Computed redesign of a minibinder against a phage Minor tail protein

The surface that the binder covered on the Minor tail protein combined one face of a helix with the loops around it. Nonpolar side chains and a proline-rich loop lay beside several arginines and a few acidic residues, so the site offered both greasy and charged partners. The target, a component of a bacteriophage tail, was modelled with the following sequence.

Target sequence: MTDQPELEFPFHMQLTEPDYDSAKALKDALELLRKDGWGRGKFHDESTGKRDSLGALGAPFGTTRPEAVDYLAYAVRMRDGAPPIPASMDPQRVVINWNDGFRRKFSEVESVFKAAIRYAEGKGVSVRPGR

The binder was a minibinder of 94 residues, and every variant was compared with the working design, meaning the best one found up to that point.

Starting binder sequence: SEEELTEEEKERRKEKKKLVKKVIKKVLKDNDLDVDDVDVEELVIAYDGQNQRLHGNFMLDMSEEELYEDLSFVLADAIEEVKKELKKEKKKKA

Predicted structure:
């Protein structure tokens, strides 16, 4: 843990306290993606019913919880083996770029949603080193 | 009431798409990938879709250098994924 290479991420988010409202928003969005379908390229494709990750969080109709987007972008950045992403990159751009990635599969999108939920619930750090 | 793009707006969109495609090919080549290893047209469409959601139009005023830097970021995951796939195919021959 202490030897991890770290990129500084100037996020507005705090990892020291749980944000259960963001966790709920992320859970609801993931469930919506599972029910109505996940897609690329649009917030919401009305002809198929599919949404991208931001569409599931409420874009473009005014995402009510920007912190949920921040957690999702953070989860994207912290993936094992992730290429560097500029620290100043807009969280919405980070999420859209991941969502629309070449050959992106929904299982990968699910994985970052689950990680974001854990971060929002304050569960991002192991307390047993080396386990 | 109906809204249509003017012929000037349609031409600017076509010119922008051509520039994006050119720069995507350059980014791929600079990262040692063949343009035939990916669907470049799919990448152009994806990049347009990102900009539409972020900015509400496709007519971003970027220099070729700015576009190169932006597309280098946008394609980074795709480049790494394709390189992994090419490594797997080479290992099958061993």
């Amino acid at each position: 843990m202490t030897d991890q290479p770290e990129l500084e991420f100037p996020f507005h988010m705090q990892l020291t306290e749980p944000d259960y409202d963001s966790a709920k928003a992320l859970k609801d969005a993931l469930e919506l993606l599972r029910k109505d379908g996940w897609g690329r390229g649009k917030f919401h494709d009305e002809s198929t019913g599919k949404r991208d990750s931001l569409g599931a969080l409420g874009a473009p109709f005014g995402t009510t919880r920007p912190e949920a987007v921040d957690y999702l972008a953070y989860a994207v950045r912290m993936r094992d083996g992730a290429p560097p992403i500029p620290a100043s990159m807009d969280p919405q751009r980070v999420v859209i770029n991941w969502n629309d990635g070449f050959r992106r599969k929904f299982s990968e999108v699910e994985s970052v949603f689950k990680a974001a939920i854990r971060y929002a619930e304050g569960k991002g750090v192991s307390v047993r080193p080396g386990r | 009431s109906e809204e249509e793009l003017t012929e000037e707006e349609k031409e600017r969109r076509k010119e922008k798409k051509k520039l994006v495609k050119k720069v995507i090919k350059k980014v791929l080549k600079d990262n040692d990938l063949d343009v035939d290893d990916v669907d470049v047209e799919e990448l152009v469409i994806a990049y347009d879709g990102q900009n539409q959601r972020l900015h509400g139009n496709f007519m971003l005023d970027m220099s070729e250098e700015e576009l190169y830097e932006d597309l280098s970021f946008v394609l980074a995951d795709a480049i790494e994924e394709v390189k992994k796939e090419l490594k797997k195919e080479k290992k099958k021959k061993a």

All structures here, and all effects on binding, were computed by structure prediction; none was measured in a laboratory.

In the starting model, two binder helices supplied most of the interface. On helix 2, L54 packed against target residues Q92, R93 and I96, Q50 hydrogen-bonded to R93 and N97, and R53 formed salt bridges with D52 and D100. On helix 3, F73 sat against I85, P86, M89 and N97, A76 and D77 met P83, and A78 and V82 lay on F102. Binder residues D70, D77 and E85 paired with target arginines R93, R79 and R103.

1. The first variant joined two replacements, Y47V + A76Y. Binder Y47, on helix 2, had only grazed target R93, while A76, on helix 3, had packed against P83. The pair was predicted to be harmful, and the working design stayed as it was. The model did not place either new side chain reliably, so no new contacts could be read. One possible reason is that the bulky tyrosine fitted poorly where a small alanine had met P83, but the two replacements were not separated.

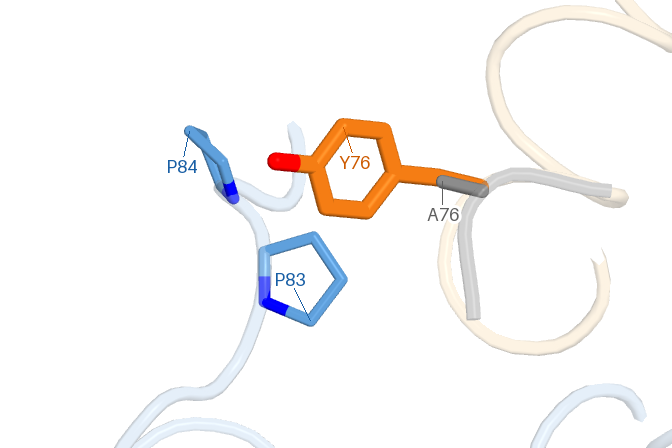
Close-up of A76Y laid onto the earlier design's pose, with the old side chain in gray, the new one in orange and target residues P83 and P84 in blue. Here and below, any dashes link polar atoms that lie close in one sampled model; only those that persist from model to model count as bonds in the text.

2. F73Q changed a helix 3 phenylalanine that had packed against target residues I85, P86, M89 and N97. Predicted binding was reduced, and F73 was kept. The glutamine had no dependable position in the model. The likely reason is polarity: an uncharged but polar side chain is a weak substitute for an aromatic ring among nonpolar neighbors such as I85, P86 and M89.

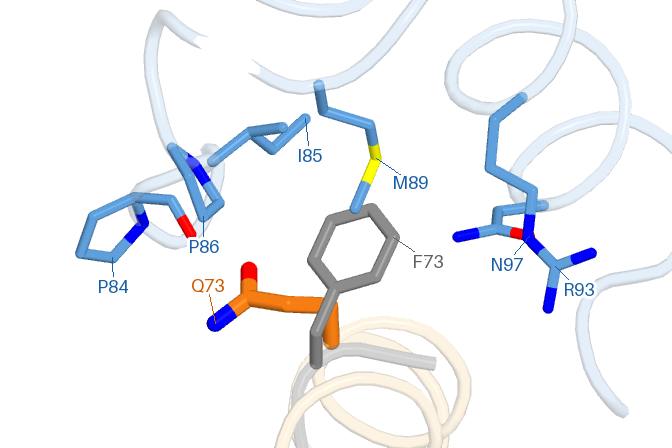
Close-up of F73Q with target residues P84, I85, P86, M89, R93 and N97.

3. L54I exchanged one nonpolar side chain for another on helix 2, where L54 had covered target residues Q92, R93 and I96. Predicted binding was essentially unchanged, and the working design kept its leucine. I54 still packed against R93 and I96, though the contact with Q92 was gone. The similar size and greasiness of the two side chains probably account for the small effect.

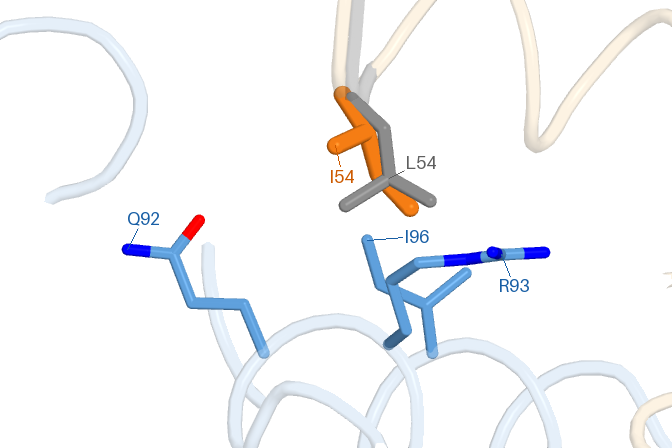
Close-up of L54I with target residues Q92, R93 and I96.

4. Q50K put a positive charge on helix 2 in place of a glutamine that had hydrogen-bonded to target R93 and N97 and packed against I96 and N97. The variant was expected to hurt binding badly, and Q50 was retained. No trustworthy arrangement of the lysine emerged. Repulsion between its positive charge and that of R93 is a plausible cause.

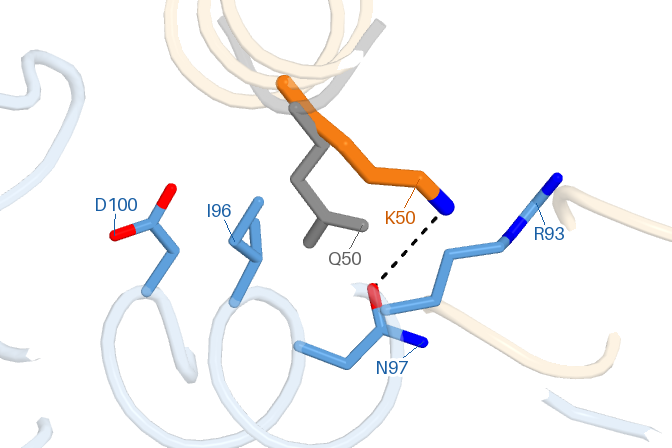
Close-up of Q50K with target residues R93, I96, N97 and D100.

5. The next variant combined R53M + F73L. Binder R53, on helix 2, had packed against target residues G41, K42, F43 and I96 and formed salt bridges with D52 and D100; F73 had filled its place beside I85, P86, M89 and N97. A large predicted loss followed, and neither replacement was carried forward. Both new side chains were left without a confident placement. Methionine cannot pair with the two aspartates, which may have contributed, but the share owed to each replacement is unknown.

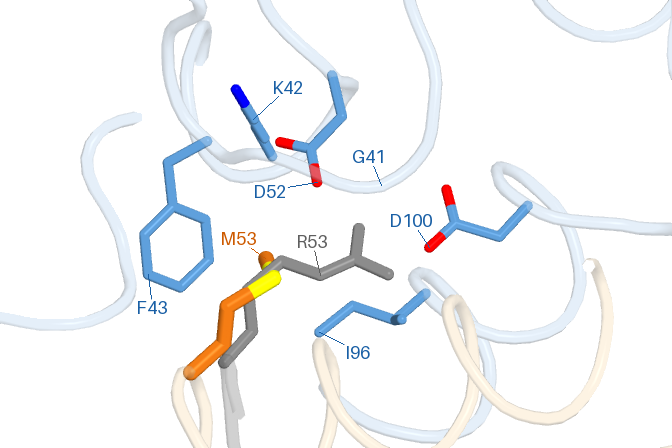
Close-up of R53M with target residues G41, K42, F43, D52, I96 and D100.

6. L54N returned to the helix 2 position that had packed against target Q92, R93 and I96, this time with a polar side chain. It was predicted to be deleterious, and L54 remained. The model gave no settled contacts for the asparagine. Losing nonpolar surface next to I96 is the probable reason.

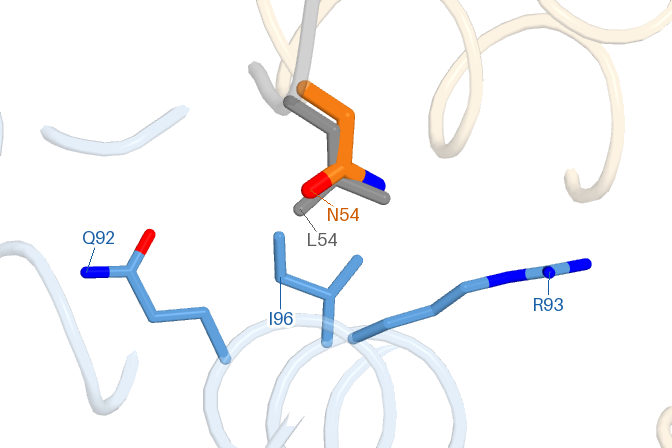
Close-up of L54N with target residues Q92, R93 and I96.

7. L54E + V74H placed an acid at that same helix 2 position and a histidine on helix 3, where V74 had made only marginal contact with target R93 and N97. The combination brought a severe predicted loss, and the working design was unchanged. Neither side chain was positioned with confidence. A charged glutamate would probably be a poor match for I96, even with R93 nearby, although V74H may also have played a part.

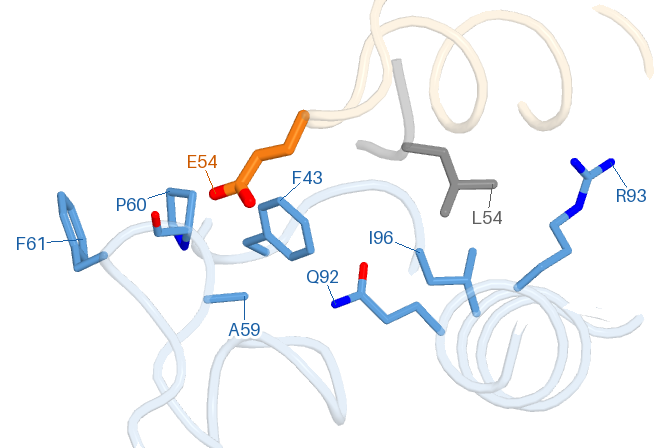
Close-up of L54E laid onto the earlier design's pose, with target residues F43, A59, P60, F61, Q92, R93 and I96.

8. Y47E + E81G altered one residue on each main helix. Y47 had brushed target R93, and E81, on helix 3, had no lasting contact with the target. Together they were predicted to be harmful, so both original residues stayed. The new side chains could not be located reliably, and with so little contact beforehand, the interface offers no clear explanation.

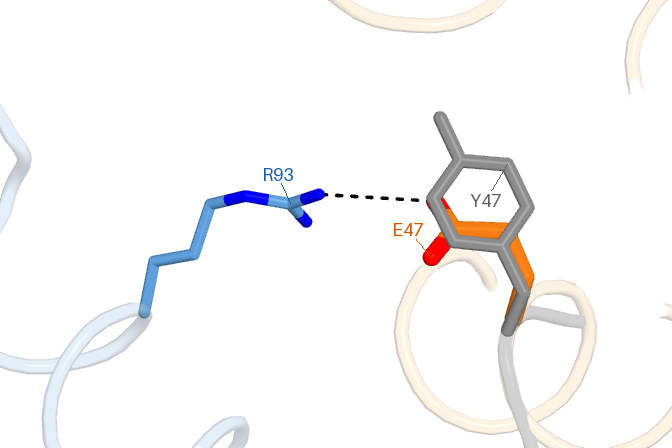
Close-up of Y47E with target residue R93.

9. E80V replaced a helix 3 glutamate that had made no steady contact with the target. The variant was predicted to be helpful, and V80 was carried forward into the working design. The valine now packed against target P83. A nonpolar side chain probably suits this proline better than a charged one does.

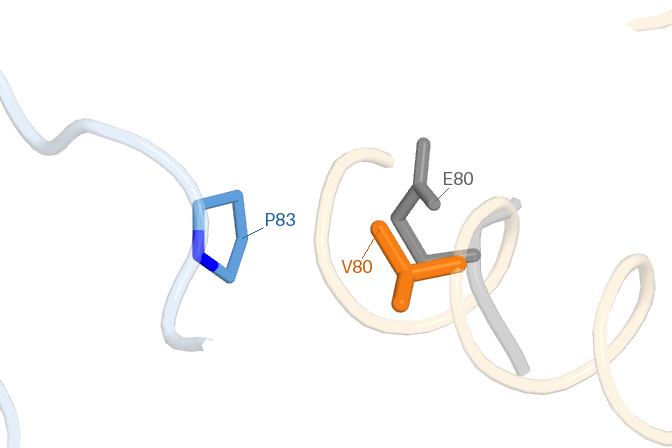
Close-up of E80V with target residue P83.

10. F73Y, made in the design carrying V80, kept the aromatic ring but added a hydroxyl. F73 had packed against target residues I85, P86, M89, R93 and N97. The replacement was expected to hurt, and the phenylalanine was kept. Y73 held on to P86 and M89 only; elsewhere, binder L54 gained contact with Q92 while L43 lost F102. The extra polar group may have been unwelcome in this largely nonpolar pocket.

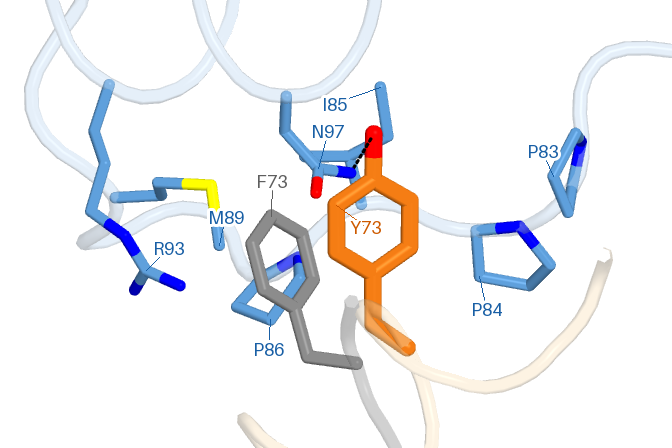
Close-up of F73Y with target residues P83, P84, I85, P86, M89, R93 and N97.

11. G49Y + E81H introduced a large aromatic residue on helix 2, where G49 had touched target G41 only lightly, and a histidine on helix 3, where E81 had no steady partner. Predicted binding was reduced, and neither replacement was kept. Y49 did pack against G41, but H81 found no lasting contact, and binder residues Q50 and V82 lost I96 and F102, respectively. The bulk of the tyrosine may have disturbed its surroundings, though H81 cannot be ruled out as a cause.

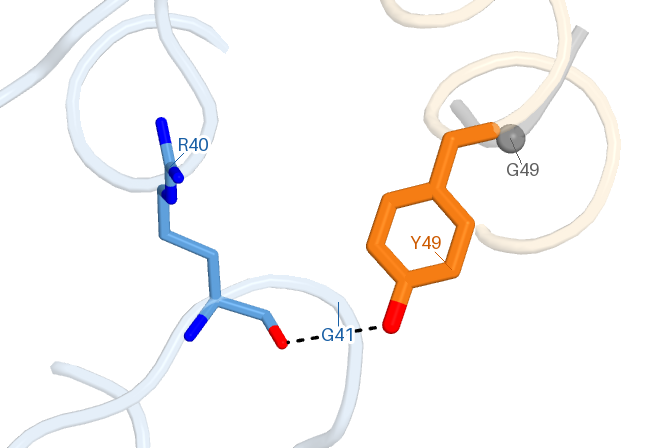
Close-up of G49Y, with the old binder laid onto the new pose and target residues R40 and G41.

12. R53H tested the helix 2 arginine that had packed against target G41, K42, F43 and I96 and bridged to D52 and D100. The predicted loss was large, and R53 stayed in place. No reliable pose was obtained for the histidine. It is shorter than arginine and usually carries less positive charge, so weaker pairing with the two aspartates is a reasonable inference.

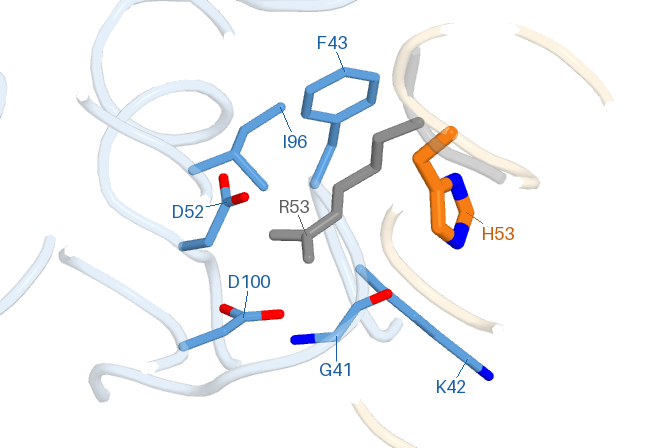
Close-up of R53H laid onto the earlier design's pose, with target residues G41, K42, F43, D52, I96 and D100.

13. E81R reversed the charge at a helix 3 position that had lacked a steady target contact. It was predicted to be beneficial, and R81 joined V80 in the working design. The arginine side chain hydrogen-bonded to the backbone of target F102, packed against R103 and formed a salt bridge with E108, despite sitting near the like charge of R104. Binder F58 gained R93 and D77 gained W98, while F73 lost I85. The new pairing with E108 probably outweighed the crowding of positive charge.

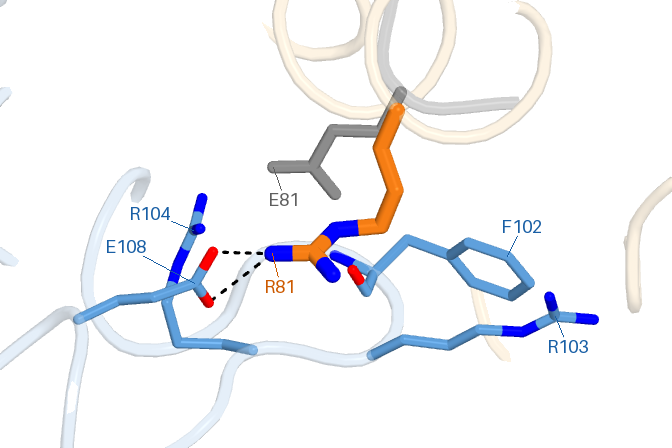
Close-up of E81R with target residues F102, R103, R104 and E108.

14. V80Y enlarged the helix 3 side chain, which in the current model made only slight contact with target P83. The variant was predicted to be harmful, and V80 was retained. Y80 had no steady target contact; binder D77 gained a salt bridge with R104 but lost its packing against W98. Tyrosine was perhaps too large or too polar to settle against P83.

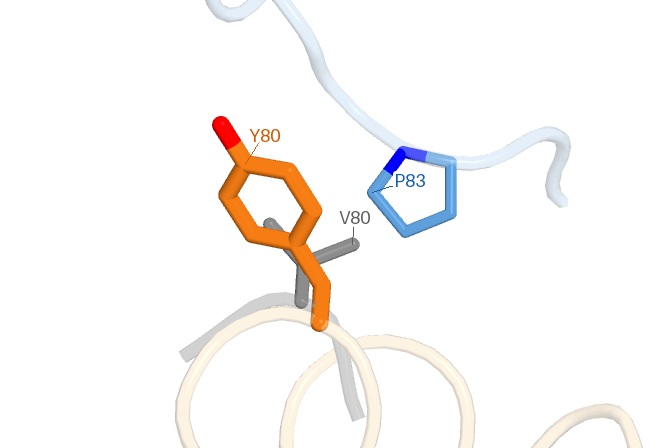
Close-up of V80Y with target residue P83.

15. L54M + S72D paired a nonpolar exchange on helix 2 with a new acid on helix 3. L54 had packed against target R93 and I96, and S72 had touched nothing steadily. Predicted binding was improved, and both replacements were carried forward. M54 reached Q92 as well as R93 and I96, whereas D72 remained without a steady contact. F73 regained I85 and added N97, while R53 lost a hydrogen bond to the backbone of G41. Methionine's flexible, nonpolar side chain may have helped, but the gain cannot be assigned to it alone.

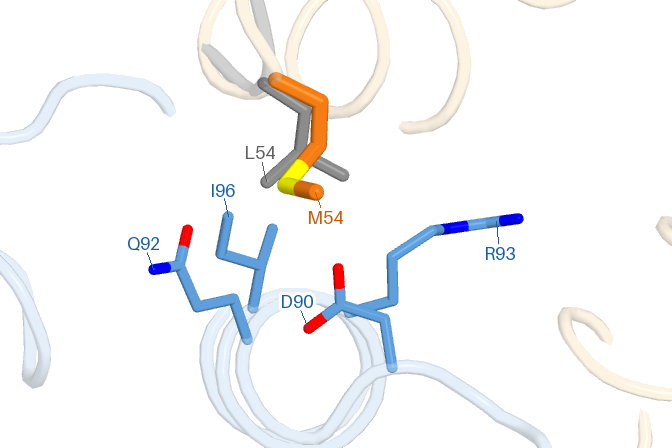
Close-up of L54M with target residues D90, Q92, R93 and I96.

16. E4D shortened an acidic side chain in a binder loop, where E4 had no steady target contact. The replacement was predicted to be neutral, and E4 was kept. D4 likewise stayed clear of the target. An unchanged charge at a position away from the interface fits this result.

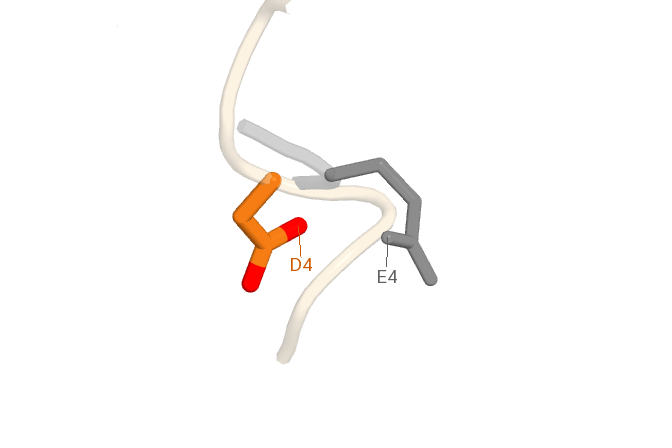
Close-up of E4D, with no target residue near enough to be drawn.

17. Q50E + E85A added an acid on helix 2 and removed one on helix 3. Q50 had hydrogen-bonded to target R93 and N97 and packed against I96 and N97, while E85 had formed a salt bridge with R103. The variant was predicted to be strongly deleterious, and neither replacement was adopted. E50 packed against R93 and I96 and formed a salt bridge with R93, but A85 had no steady contact. Binder R81 gained a hydrogen bond to the backbone of R103, while V38 lost F102 and D77 lost W98. The new charge pair evidently did not make up for the combined losses, which included the bridge to R103.

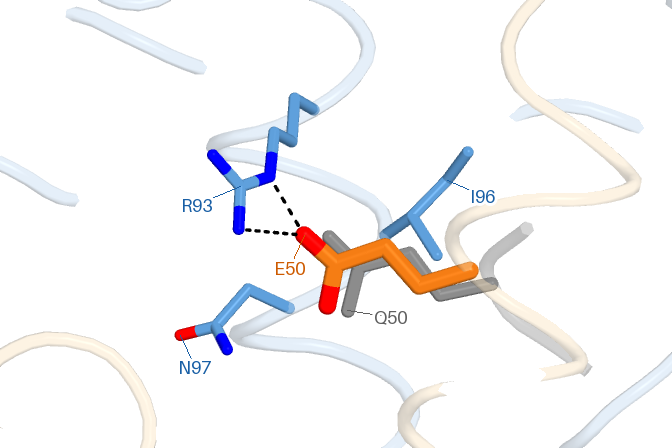
Close-up of Q50E with target residues R93, I96 and N97.

18. R53K + A76I kept a positive charge on helix 2 and enlarged a small residue on helix 3. R53 had packed against target G41, K42, F43 and I96 and bridged to D52 and D100; A76 had rested on P83. A heavy predicted loss resulted, and both original residues stayed. Yet K53 kept all those contacts, and I76 still packed against P83. Binder M54 gained D90 and D77 gained a salt bridge with R104, while F73 lost N97 and D77 lost W98. These modest shifts do not explain so large a drop.

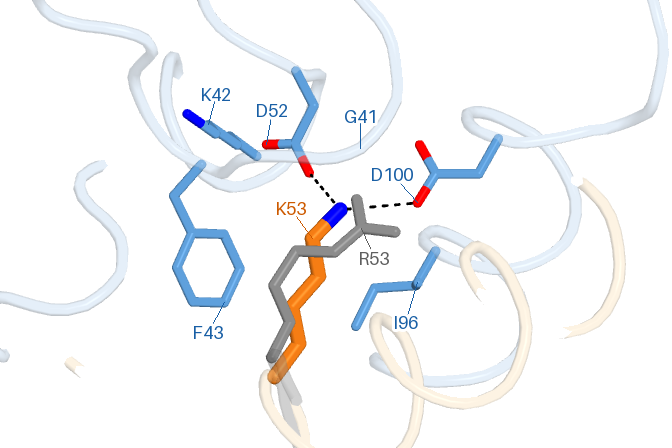
Close-up of R53K with target residues G41, K42, F43, D52, I96 and D100.

The best design overall was therefore the one carrying L54M + S72D + E80V + E81R, with a large predicted gain over the starting binder.

Final binder sequence: SEEELTEEEKERRKEKKKLVKKVIKKVLKDNDLDVDDVDVEELVIAYDGQNQRMHGNFMLDMSEEELYEDLDFVLADAIVRVKKELKKEKKKKA

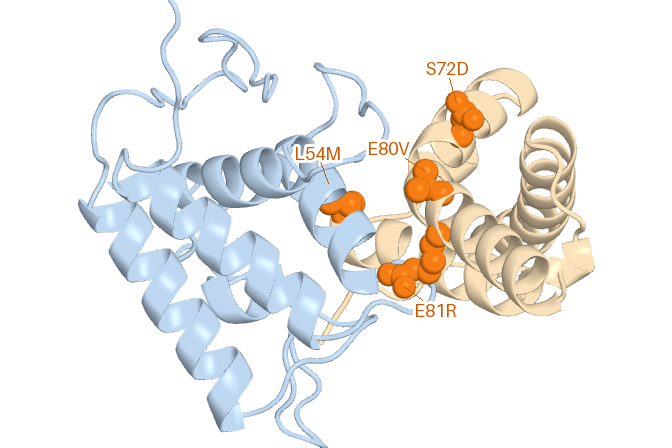
The whole final complex, with the target in pale blue, the binder in pale orange and the side chains that differ from the start shown as orange spheres.

Taken together, the predictions favor a binder that matches nonpolar side chains to the greasy parts of this site and places charges opposite its charged residues. At position 73, they favor phenylalanine against I85, P86, M89 and N97: glutamine and tyrosine each lowered predicted binding, and leucine did so alongside R53M. At position 54, a nonpolar side chain is favored near R93 and I96. Leucine and isoleucine were about equal, asparagine was worse, and methionine appeared in an improved design, though together with S72D.

Position 53 favors arginine, which faces both D52 and D100. Histidine alone was strongly unfavorable, and methionine and lysine also failed, each with a partner replacement; the lysine result suggests that keeping the charge may not be enough. Position 50 favors the neutral glutamine that bonds to R93 and N97. Lysine there is best avoided, while the case against glutamate is less certain because E85A came with it.

On helix 3, position 80 favors a modest nonpolar residue such as valine near P83, rather than glutamate or tyrosine. Position 81 favors arginine, which can reach E108 and the backbone of F102. Alanine at position 76 looks preferable to larger residues, but both alternatives were tried only in combination. The acids D70, D77 and E85 pair with R93, R79 and R103 in the final model, and keeping them seems prudent, although only E85 was varied, and never alone. What the predictions most clearly advise against is placing polar side chains at 54 or 73, or giving up the arginine at 53.